The starting design is a nanobody (VHH) of 113 residues, modelled against a bacterial DUF86 domain-containing protein. Residues are numbered sequentially along each chain, not by an antibody scheme.

Target: MSKEAYNKIISKLQKLDEYIKYLKEVQKINKNQFVEDYHFFGLAERYLQLSIEILLDVGKLLIVIKGLKRPEENQEIFSALCDEKIISEKLADNLMGIANFRNILVHDYEKIDREIVYEKLRDNLEDFENFRKEIVGYVNKHI

Starting nanobody: EVQLVESGGGVVQPGGSLRLSCVASRIDLSIYVIAWYRQTPGNQRDWLATISTRGRAIYADSVKGRFTVSRDNAKNTVYLQMNSLRPEDTALYYCRDSFRNYWGQGTLVTVSS

A model of the two together, with the target as the first chain:
């Protein structure tokens, strides 16, 4: 892996850390308050989307670096990383689900309600942290 | 209310085959990523396979080559084809909708002579 590619990946993961920090602050809000105030679910929705886009961008970079066939769908980026043993099977399963959420958010947002956003904020933030950990572990061993 | 219902479980001898179904009501499964899990008593649910909206699947090493996930969007159904079954495949099998993180009730598979 080139130094430039390594630095790009690390820079994106540092930005992910910033977004996770913001999401953790919103995660402290109780469900009723969250669903009643667009400031909370709007911020969560935006930073979830931005975080998922970082995951996809890092995945795309690694696919290019590894010379792999480009997947037809974003959710298949994580299955490709799993096949290459870059990320664990459990993480890949969870991230395919998160990529599915992002696709619906962008293309079918009428199917997204405030409770779905709250569930993703509550349940999937750890997956972003695990992605960072597993990617850093991978790129440090393959520099 | 959204429901996932697993079916097709039963008793089968070692080396046999079963086809499990996951049928959804009130949602269009064609836009959702679906996964299969299984659970033995006293243990955590084990991930088996996940299928993308376009039908690309990933498998746990323990079932790769023996199990196949497919989807039939016209029937709003996801399938798990299980071949070359072993006694250690005895478990309660679940499908999961990753979008809502919703689970079905499960269908029991027993592999015994």
């Amino acid at each position: 892996m080139s130094k430039e590619a390594y630095n790009k990946i690390i820079s994106k993961l540092q930005k992910l850390d910033e977004y996770i920090k913001y999401l953790k602050e919103v995660q402290k809000i109780n469900k009723n308050q969250f669903v009643e105030d667009y400031h909370f679910f709007g911020l969560a929705e935006r930073y979830l989307q931005l975080s998922i886009e970082i995951l996809l961008d890092v995945g795309k970079l690694l696919i290019v670096i590894k010379g792999l066939k480009r997947p037809e769908e974003n959710q298949e980026i994580f299955s490709a990383l799993c096949d290459e043993k870059i990320i664990s099977e459990k993480l890949a399963d969870n991230l395919m689900g998160i990529a599915n959420f992002r696709n619906i958010l962008v293309h079918d947002y009428e199917k997204i309600d405030r409770e779905i956003v709250y569930e993703k904020l509550r349940d999937n933030l750890e997956d972003f942290e695990n992605f960072r950990k597993e990617i850093v572990g991978y790129v440090n061993k393959h520099i | 209310e959204v429901q996932l219902v697993e079916s097709g479980g039963g008793v089968v001898q070692p080396g046999g085959s079963l086809r499990l179904s996951c049928v959804a009501s009130r949602i269009d499964l064609s836009i959702y990523v679906i996964a299969w899990y299984r659970q033995t008593p006293g243990n955590q649910r084990d991930w088996l396979a996940t299928i993308s909206t376009r039908g690309r699947a990933i498998y746990a090493d323990s079932v790769k080559g023996r199990f196949t996930v497919s989807r039939d969007n016209a029937k709003n159904t996801v399938y798990l084809q299980m071949n070359s079954l072993r006694p250690e495949d005895t478990a309660l099998y679940y499908c999961r909708d990753s979008f809502r993180n919703y689970w079905g009730q499960g269908t029991l598979v027993t592999v015994s002579s």

The nanobody sits on a largely helical surface. In CDR1, the backbones of Ile31 and Val33 hydrogen-bond to target Asn100, while Tyr32 rests on target Ile104. In CDR2, Thr50 touches target Met96, and Arg54 and Arg56 lie against the target's acidic Glu72, Glu73 and Glu76. CDR3 sets Phe99 among target Phe101, Ile104, Ile112 and Ile116, with Arg100 also on Ile116. Binder Tyr37 and Arg96 both engage target Asp93.

All structures and effects on binding here are computed, not measured. Each trial mutates the parent, meaning the best design so far.

Q: If the binder carried p.Thr50Ile/p.Phe99Val/p.Arg100Phe, would its binding to the target get stronger?

A: No, predicted binding would stay about the same. Ile50 touches target Met96 as threonine did. The small Val99 reaches only target Asn100 and Phe101, but Phe100 now lies against target Phe101, Ile116, Val117 and Lys120 and takes over the backbone hydrogen bond to Lys120. The pose shifts, with CDR1 gaining contacts and CDR2 losing some. The new ring may make up for the one removed. The starting design remains the parent.

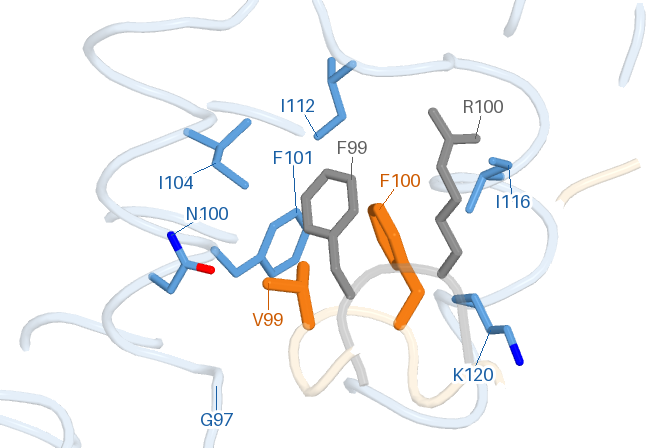
The p.Phe99Val/p.Arg100Phe sites near target Phe101, Ile116 and Lys120, with old side chains gray, new ones orange and target residues blue. These views use one predicted model apiece and draw its polar contacts as dashes; a bond that most other predictions lack is treated as absent in the text.

Q: Is p.Arg56His tolerated without loss of affinity?

A: Yes, and predicted affinity even improves. This CDR2 position gives up its salt bridge to target Glu72, stays against Glu76 and gains a hydrogen bond to Ser79. Binder Val33 also meets target Gln75, and binder Asp61 makes a backbone hydrogen bond with target Glu89. The gain may come from this overall seating as much as from histidine itself. The variant becomes the parent.

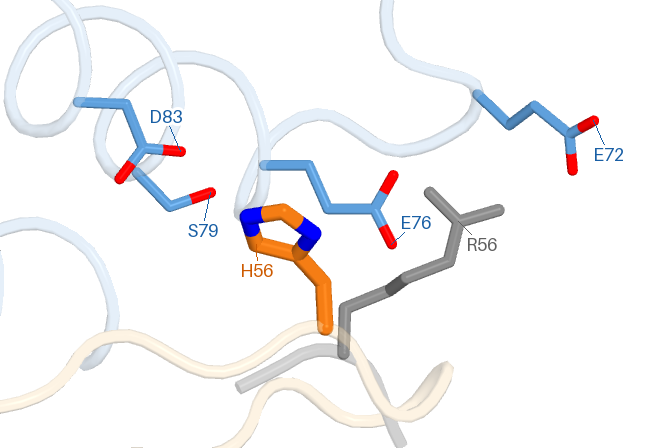
The p.Arg56His site with target Glu72, Glu76, Ser79 and Asp83.

Q: How is binding affected by p.His56Arg/p.Ser98Lys/p.Arg100Tyr?

A: Positively, in the prediction. The restored Arg56 sits differently than at the start, keeping histidine's contacts with target Glu76 and Ser79 while adding Ala80 and a salt bridge to Asp83. In CDR3, Lys98 trades serine's backbone hydrogen bond with target Lys120 for a salt bridge to Asp93, which binder Arg96 releases. Tyr100 stays on target Ile116 but lacks arginine's salt bridge to Glu119.

Binder Trp47 and Ser52 also gain hydrogen bonds to target Asp93 and Glu76, respectively. Positive side chains suit this acidic surface, though no single mutation can take the credit. All three are carried forward.

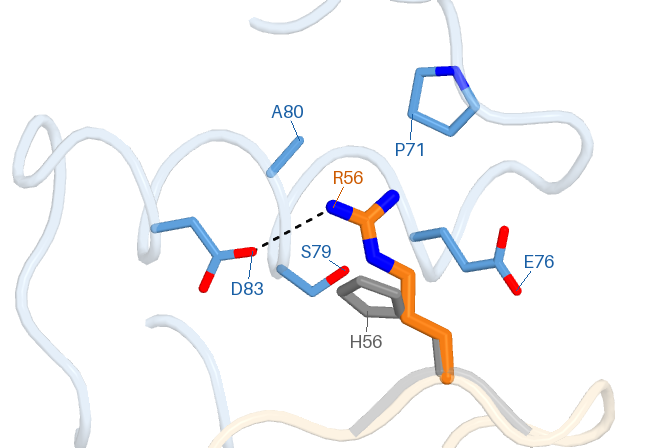
The p.His56Arg site with target Glu76, Ser79, Ala80 and Asp83.

Q: What is the expected affinity change for the p.Ile31Ser/p.Thr50Trp/p.Ser52Tyr variant?

A: A large decrease, and no reliable pose emerges. In the parent, Ile31 touches target Lys111, Thr50 hydrogen-bonds to target Asp93 beside Met96, and Ser52 fits against target Gln75 and Glu76. Large rings in place of two small CDR2 residues may crowd the interface, but the change at position 31 could also contribute. The parent stays.

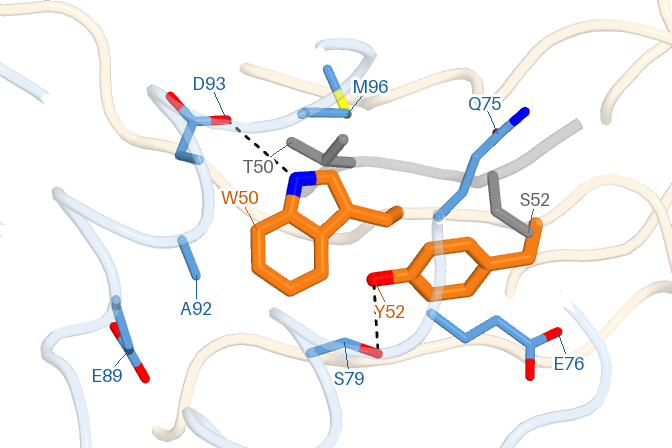
The p.Thr50Trp/p.Ser52Tyr sites with target Gln75, Glu76, Asp93 and Met96.

Q: Does p.Ile31Leu reduce the binder's affinity for the target?

A: No, it leaves predicted affinity about as it is. Leucine keeps the backbone hydrogen bond to target Asn100 but no longer rests on Lys111, and binder Trp47 loses its bond to target Asp93. Neither lost contact appears essential. The mutation is not kept.

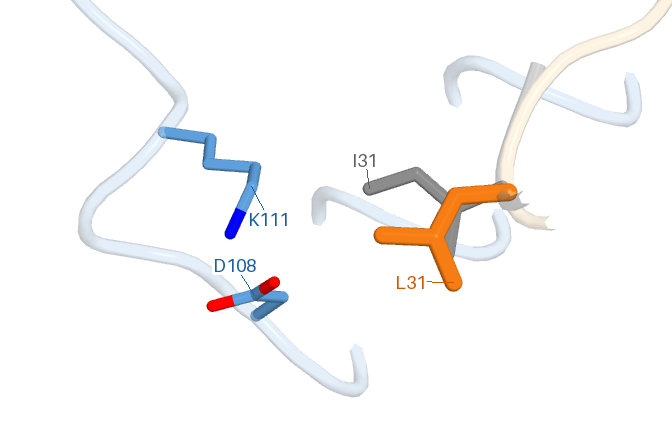
The p.Ile31Leu site with target Asp108 and Lys111.

Q: If the binder carried p.Val33Asn, would binding get stronger?

A: No, it is predicted to weaken sharply instead. In CDR1, valine lies against target Met96 and Asn100 and has a backbone hydrogen bond to the latter. Asparagine loses that bond and the packing on Met96, although it hydrogen-bonds to target Gln75 and the Met96 backbone. Binder Tyr37 and Trp47 also let go of target Asp93, and binder Thr50 leaves Met96. An amide must shed water to enter an interface, and its new bonds apparently do not repay the lost nonpolar fit. Val33 stays.

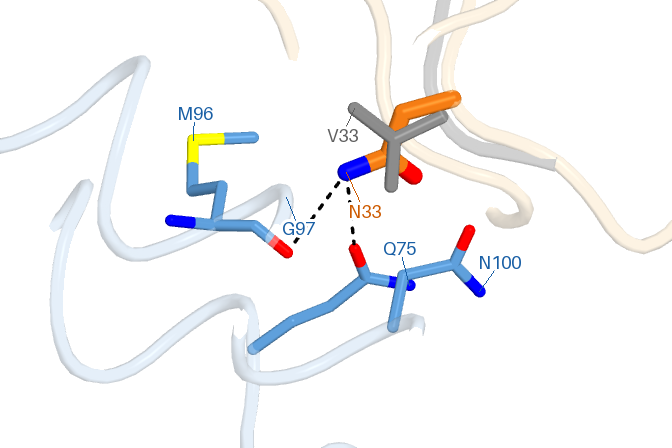
The p.Val33Asn site with target Gln75, Met96, Gly97 and Asn100.

Q: Is p.Arg56Lys tolerated without loss of affinity?

A: Yes, with predicted affinity essentially unchanged. Lysine keeps the positive charge and the contact with target Glu76, but loses Ser79, Ala80 and the Asp83 salt bridge. Binder Ser52 loses its bond to target Glu76, while binder Val33 regains target Gln75. Arginine's particular contacts thus seem dispensable, in keeping with histidine also serving here. The parent retains Arg56.

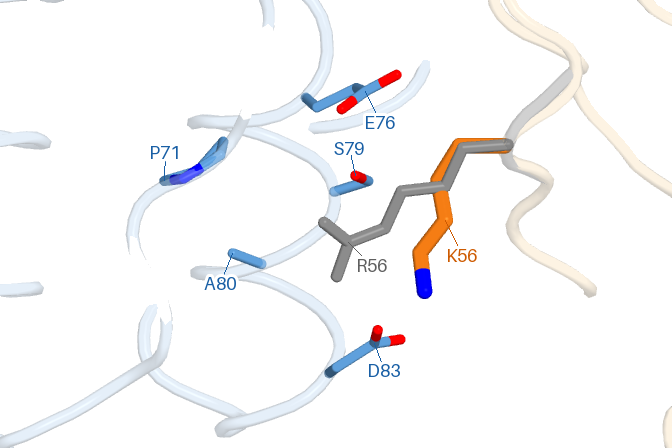
The p.Arg56Lys site with target Glu76, Ser79, Ala80 and Asp83.

Q: How is binding affected by p.Ile58Ser?

A: Very negatively in the model, which cannot place the variant with confidence. In the parent, this CDR2 isoleucine nestles against target Ser79, Ala92 and Met96. Serine is smaller and polar, so it probably leaves this mostly nonpolar patch unfilled. Ile58 is retained.

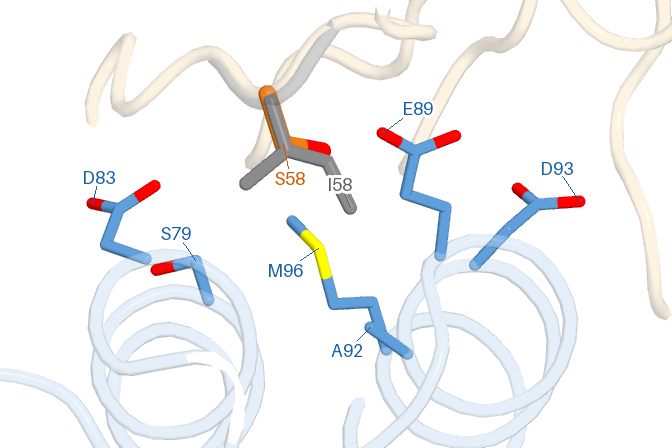
The p.Ile58Ser variant laid onto the parent's pose, near target Ser79, Ala92 and Met96.

Q: What is the expected affinity change for p.Ile31Met/p.Thr53Ile/p.Phe99Tyr?

A: A steep drop, with no trustworthy complex to inspect. Methionine replaces the residue beside target Lys111, isoleucine removes a CDR2 hydroxyl next to target Gln75, and tyrosine adds a hydroxyl to the ring in the target's hydrophobic cluster. The latter two plausibly mismatch their surroundings, but the effects cannot be separated. None is kept.

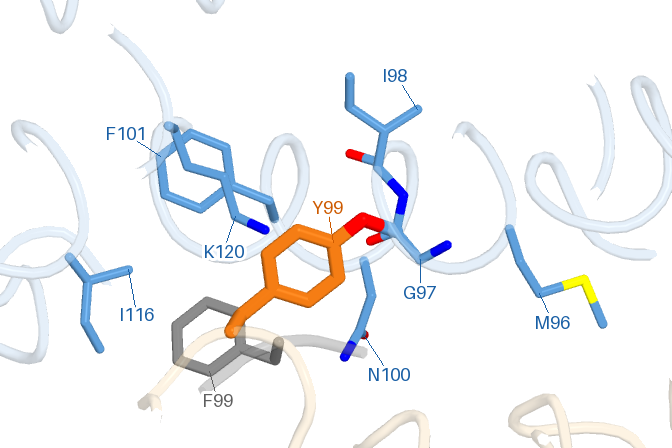
The p.Phe99Tyr site with target Asn100, Phe101, Ile116 and Lys120.

Q: Does p.Thr50Leu/p.Arg56Thr/p.Tyr100Glu reduce affinity for the target?

A: Yes, it greatly reduces predicted affinity, and the pose is uncertain. Leu50 cannot make threonine's side-chain hydrogen bond to target Asp93, and Thr56 lacks arginine's reach and charge toward target Asp83. Glu100 replaces a ring on target Ile116 with an acid, possibly near Glu119. The shift toward negative charge may suit this surface poorly, though no one mutation can be blamed. The parent stands.

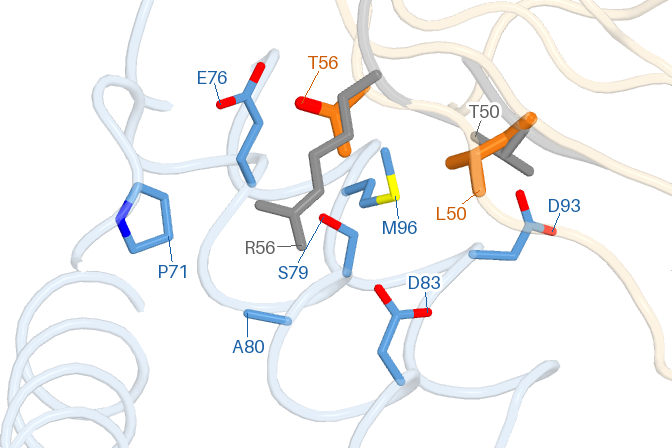
The p.Thr50Leu/p.Arg56Thr variant laid onto the parent's pose, near target Glu76, Asp83, Asp93 and Met96.

Q: If the binder carried p.Thr53Gln, would binding get stronger?

A: No, modelled binding would weaken. Threonine sits against target Gln75 and shares a backbone hydrogen bond with it. Glutamine only grazes target Glu73, Gln75, Asn100 and Asn103. Being polar is apparently not enough here, and the longer, more flexible side chain may fit less snugly. Thr53 stays.

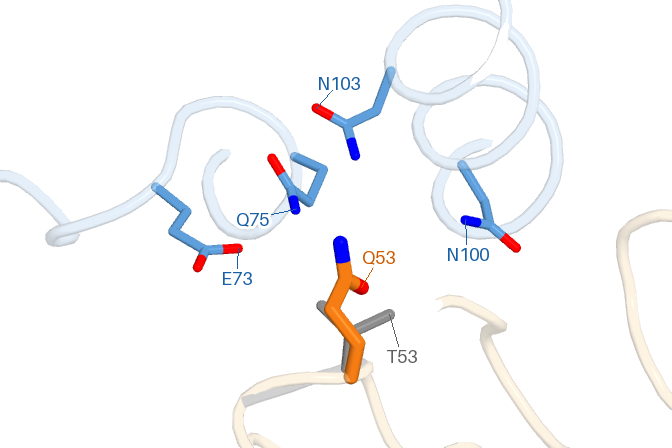
The p.Thr53Gln site with target Glu73, Gln75, Asn100 and Asn103.

Q: Is p.Tyr32Arg/p.Ile58Val/p.Lys98Glu tolerated without loss of affinity?

A: No, much predicted affinity is lost, and the model settles on no dependable pose. Arg32 puts a charge where a ring covered target Ile104. Val58 has one carbon fewer to offer target Ala92 and Met96, and Glu98 would face target Asp93 with a like charge instead of a salt bridge. Any of these could hurt, and none is carried forward.

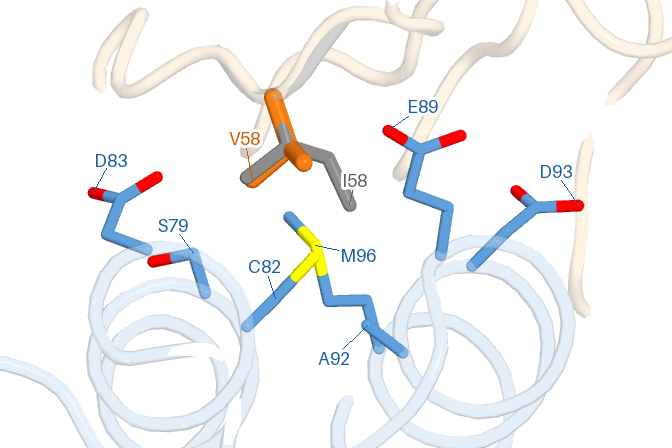
The p.Ile58Val variant laid onto the parent's pose, near target Ser79, Cys82, Ala92 and Met96.

Q: How is binding affected by p.Phe99Trp?

A: Negatively, and by a wide predicted margin. Tryptophan still touches target Phe101, Ile104 and Ile116 and keeps the backbone hydrogen bond to Lys120. It trades packing on Ile112 for packing on Lys120, while binder Ile31 and Ser52 lose their contacts with target Lys111 and Glu76. These modest changes do not fully explain so large a drop, though the bigger ring may strain the fit. Phe99 is retained.

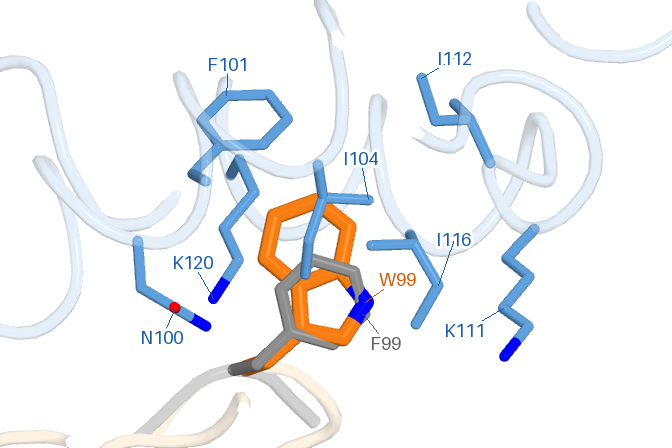
The p.Phe99Trp site with target Phe101, Ile104, Ile112, Ile116 and Lys120.

Q: What is the expected affinity change for p.Phe99Arg?

A: A large decrease, with no convincing placement on the target. Arginine would bring a charge among the target's Phe101, Ile104, Ile112 and Ile116, with positive Lys111 and Lys120 nearby. That setting probably offers little compensation for stripping away its water. The parent is unchanged.

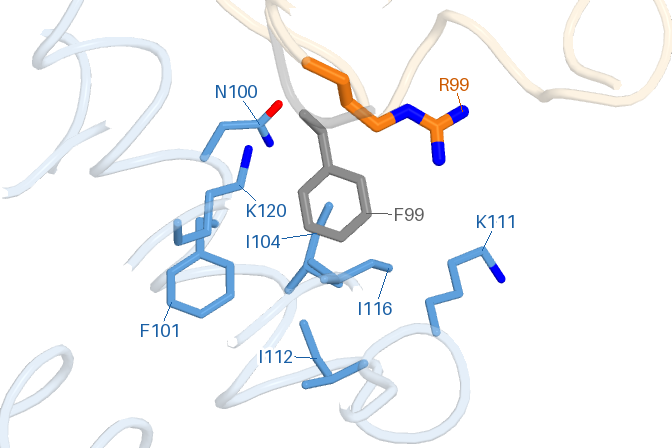
The p.Phe99Arg variant laid onto the parent's pose, near target Phe101, Ile104, Lys111 and Lys120.

Q: Does p.Phe99Asp reduce the binder's affinity?

A: Yes, the predicted reduction is large. Aspartate keeps the backbone bond to target Lys120 and hydrogen-bonds to Asn100, but abandons the hydrophobic cluster. CDR1 also loses contacts with target Asn100, Ile104 and Lys111. Binder Tyr100 picks up target Ile104 and binder Arg54 picks up target Glu76, apparently to little avail. With either charge faring badly, nonpolar packing seems to be what this site needs. The mutation is dropped.

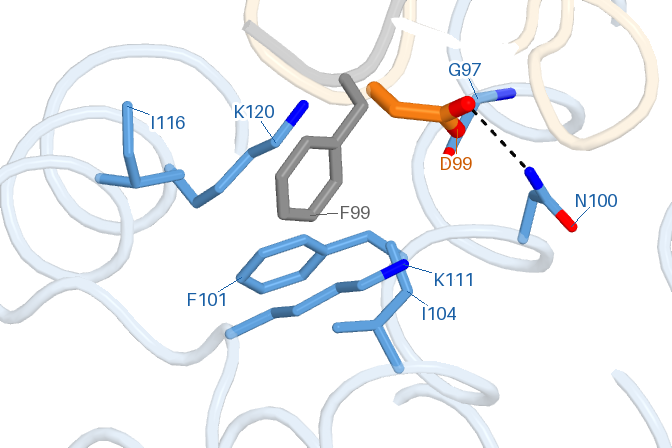
The p.Phe99Asp site with target Asn100, Phe101, Ile104 and Lys120.

Q: If the binder carried p.Arg54Gly, would binding get stronger?

A: Yes, it is predicted to get stronger. In the parent, this CDR2 arginine forms a salt bridge with target Glu72 and leans on Glu73. Glycine gives up both interactions and makes a backbone hydrogen bond with Glu73. Its flexibility may let the loop settle more comfortably, and an exposed salt bridge is often worth little in water. The mutation is kept.

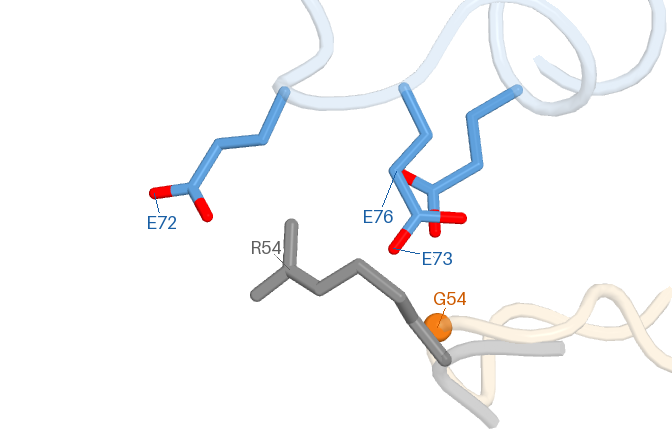
The p.Arg54Gly site with target Glu72, Glu73 and Glu76.

This variant is the best overall, with a confidently modelled interface and predicted binding far better than at the start. It carries p.Arg54Gly/p.Ser98Lys/p.Arg100Tyr, with position 56 back to arginine.

Final nanobody: EVQLVESGGGVVQPGGSLRLSCVASRIDLSIYVIAWYRQTPGNQRDWLATISTGGRAIYADSVKGRFTVSRDNAKNTVYLQMNSLRPEDTALYYCRDKFYNYWGQGTLVTVSS

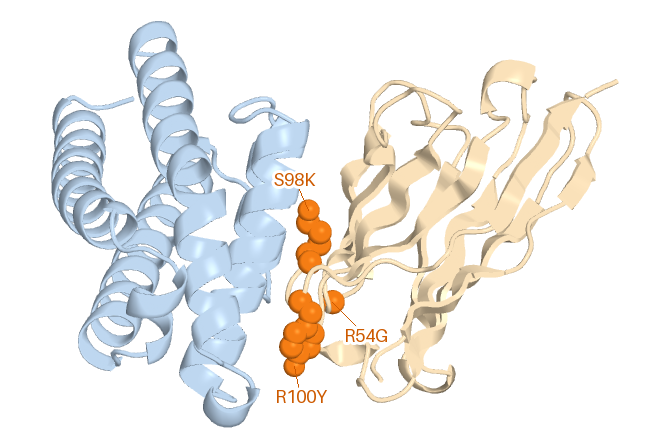
The whole final complex, with the target pale blue, the binder pale orange and side chains that differ from the start as orange spheres.

The predictions favor a binder that covers two nonpolar patches on this target. Binder Phe99 fits the cluster of target Phe101, Ile104, Ile112 and Ile116, flanked by binder Tyr32 and Tyr100. Binder Val33 and Ile58 supply aliphatic side chains around target Met96. Between the patches, the CDR1 backbone holds target Asn100.

Along the target's Glu73, Gln75 and Glu76, the models favor compact binder residues: Ser52, Thr53 and Gly54. Binder Thr50 and Lys98 complement target Asp93 with a hydroxyl and a positive charge, although neither was tested alone. There is some latitude at binder position 31, for isoleucine or leucine, and at 56, for arginine, lysine or histidine.

The predictions argue against charge or tryptophan at binder position 99, asparagine at 33, serine at 58 and glutamine at 53. Less certainly, they discourage bulky rings at 50 and 52 and acids at 98 and 100. Throughout, they tend to favor a close fit over extra hydrogen bonds or salt bridges.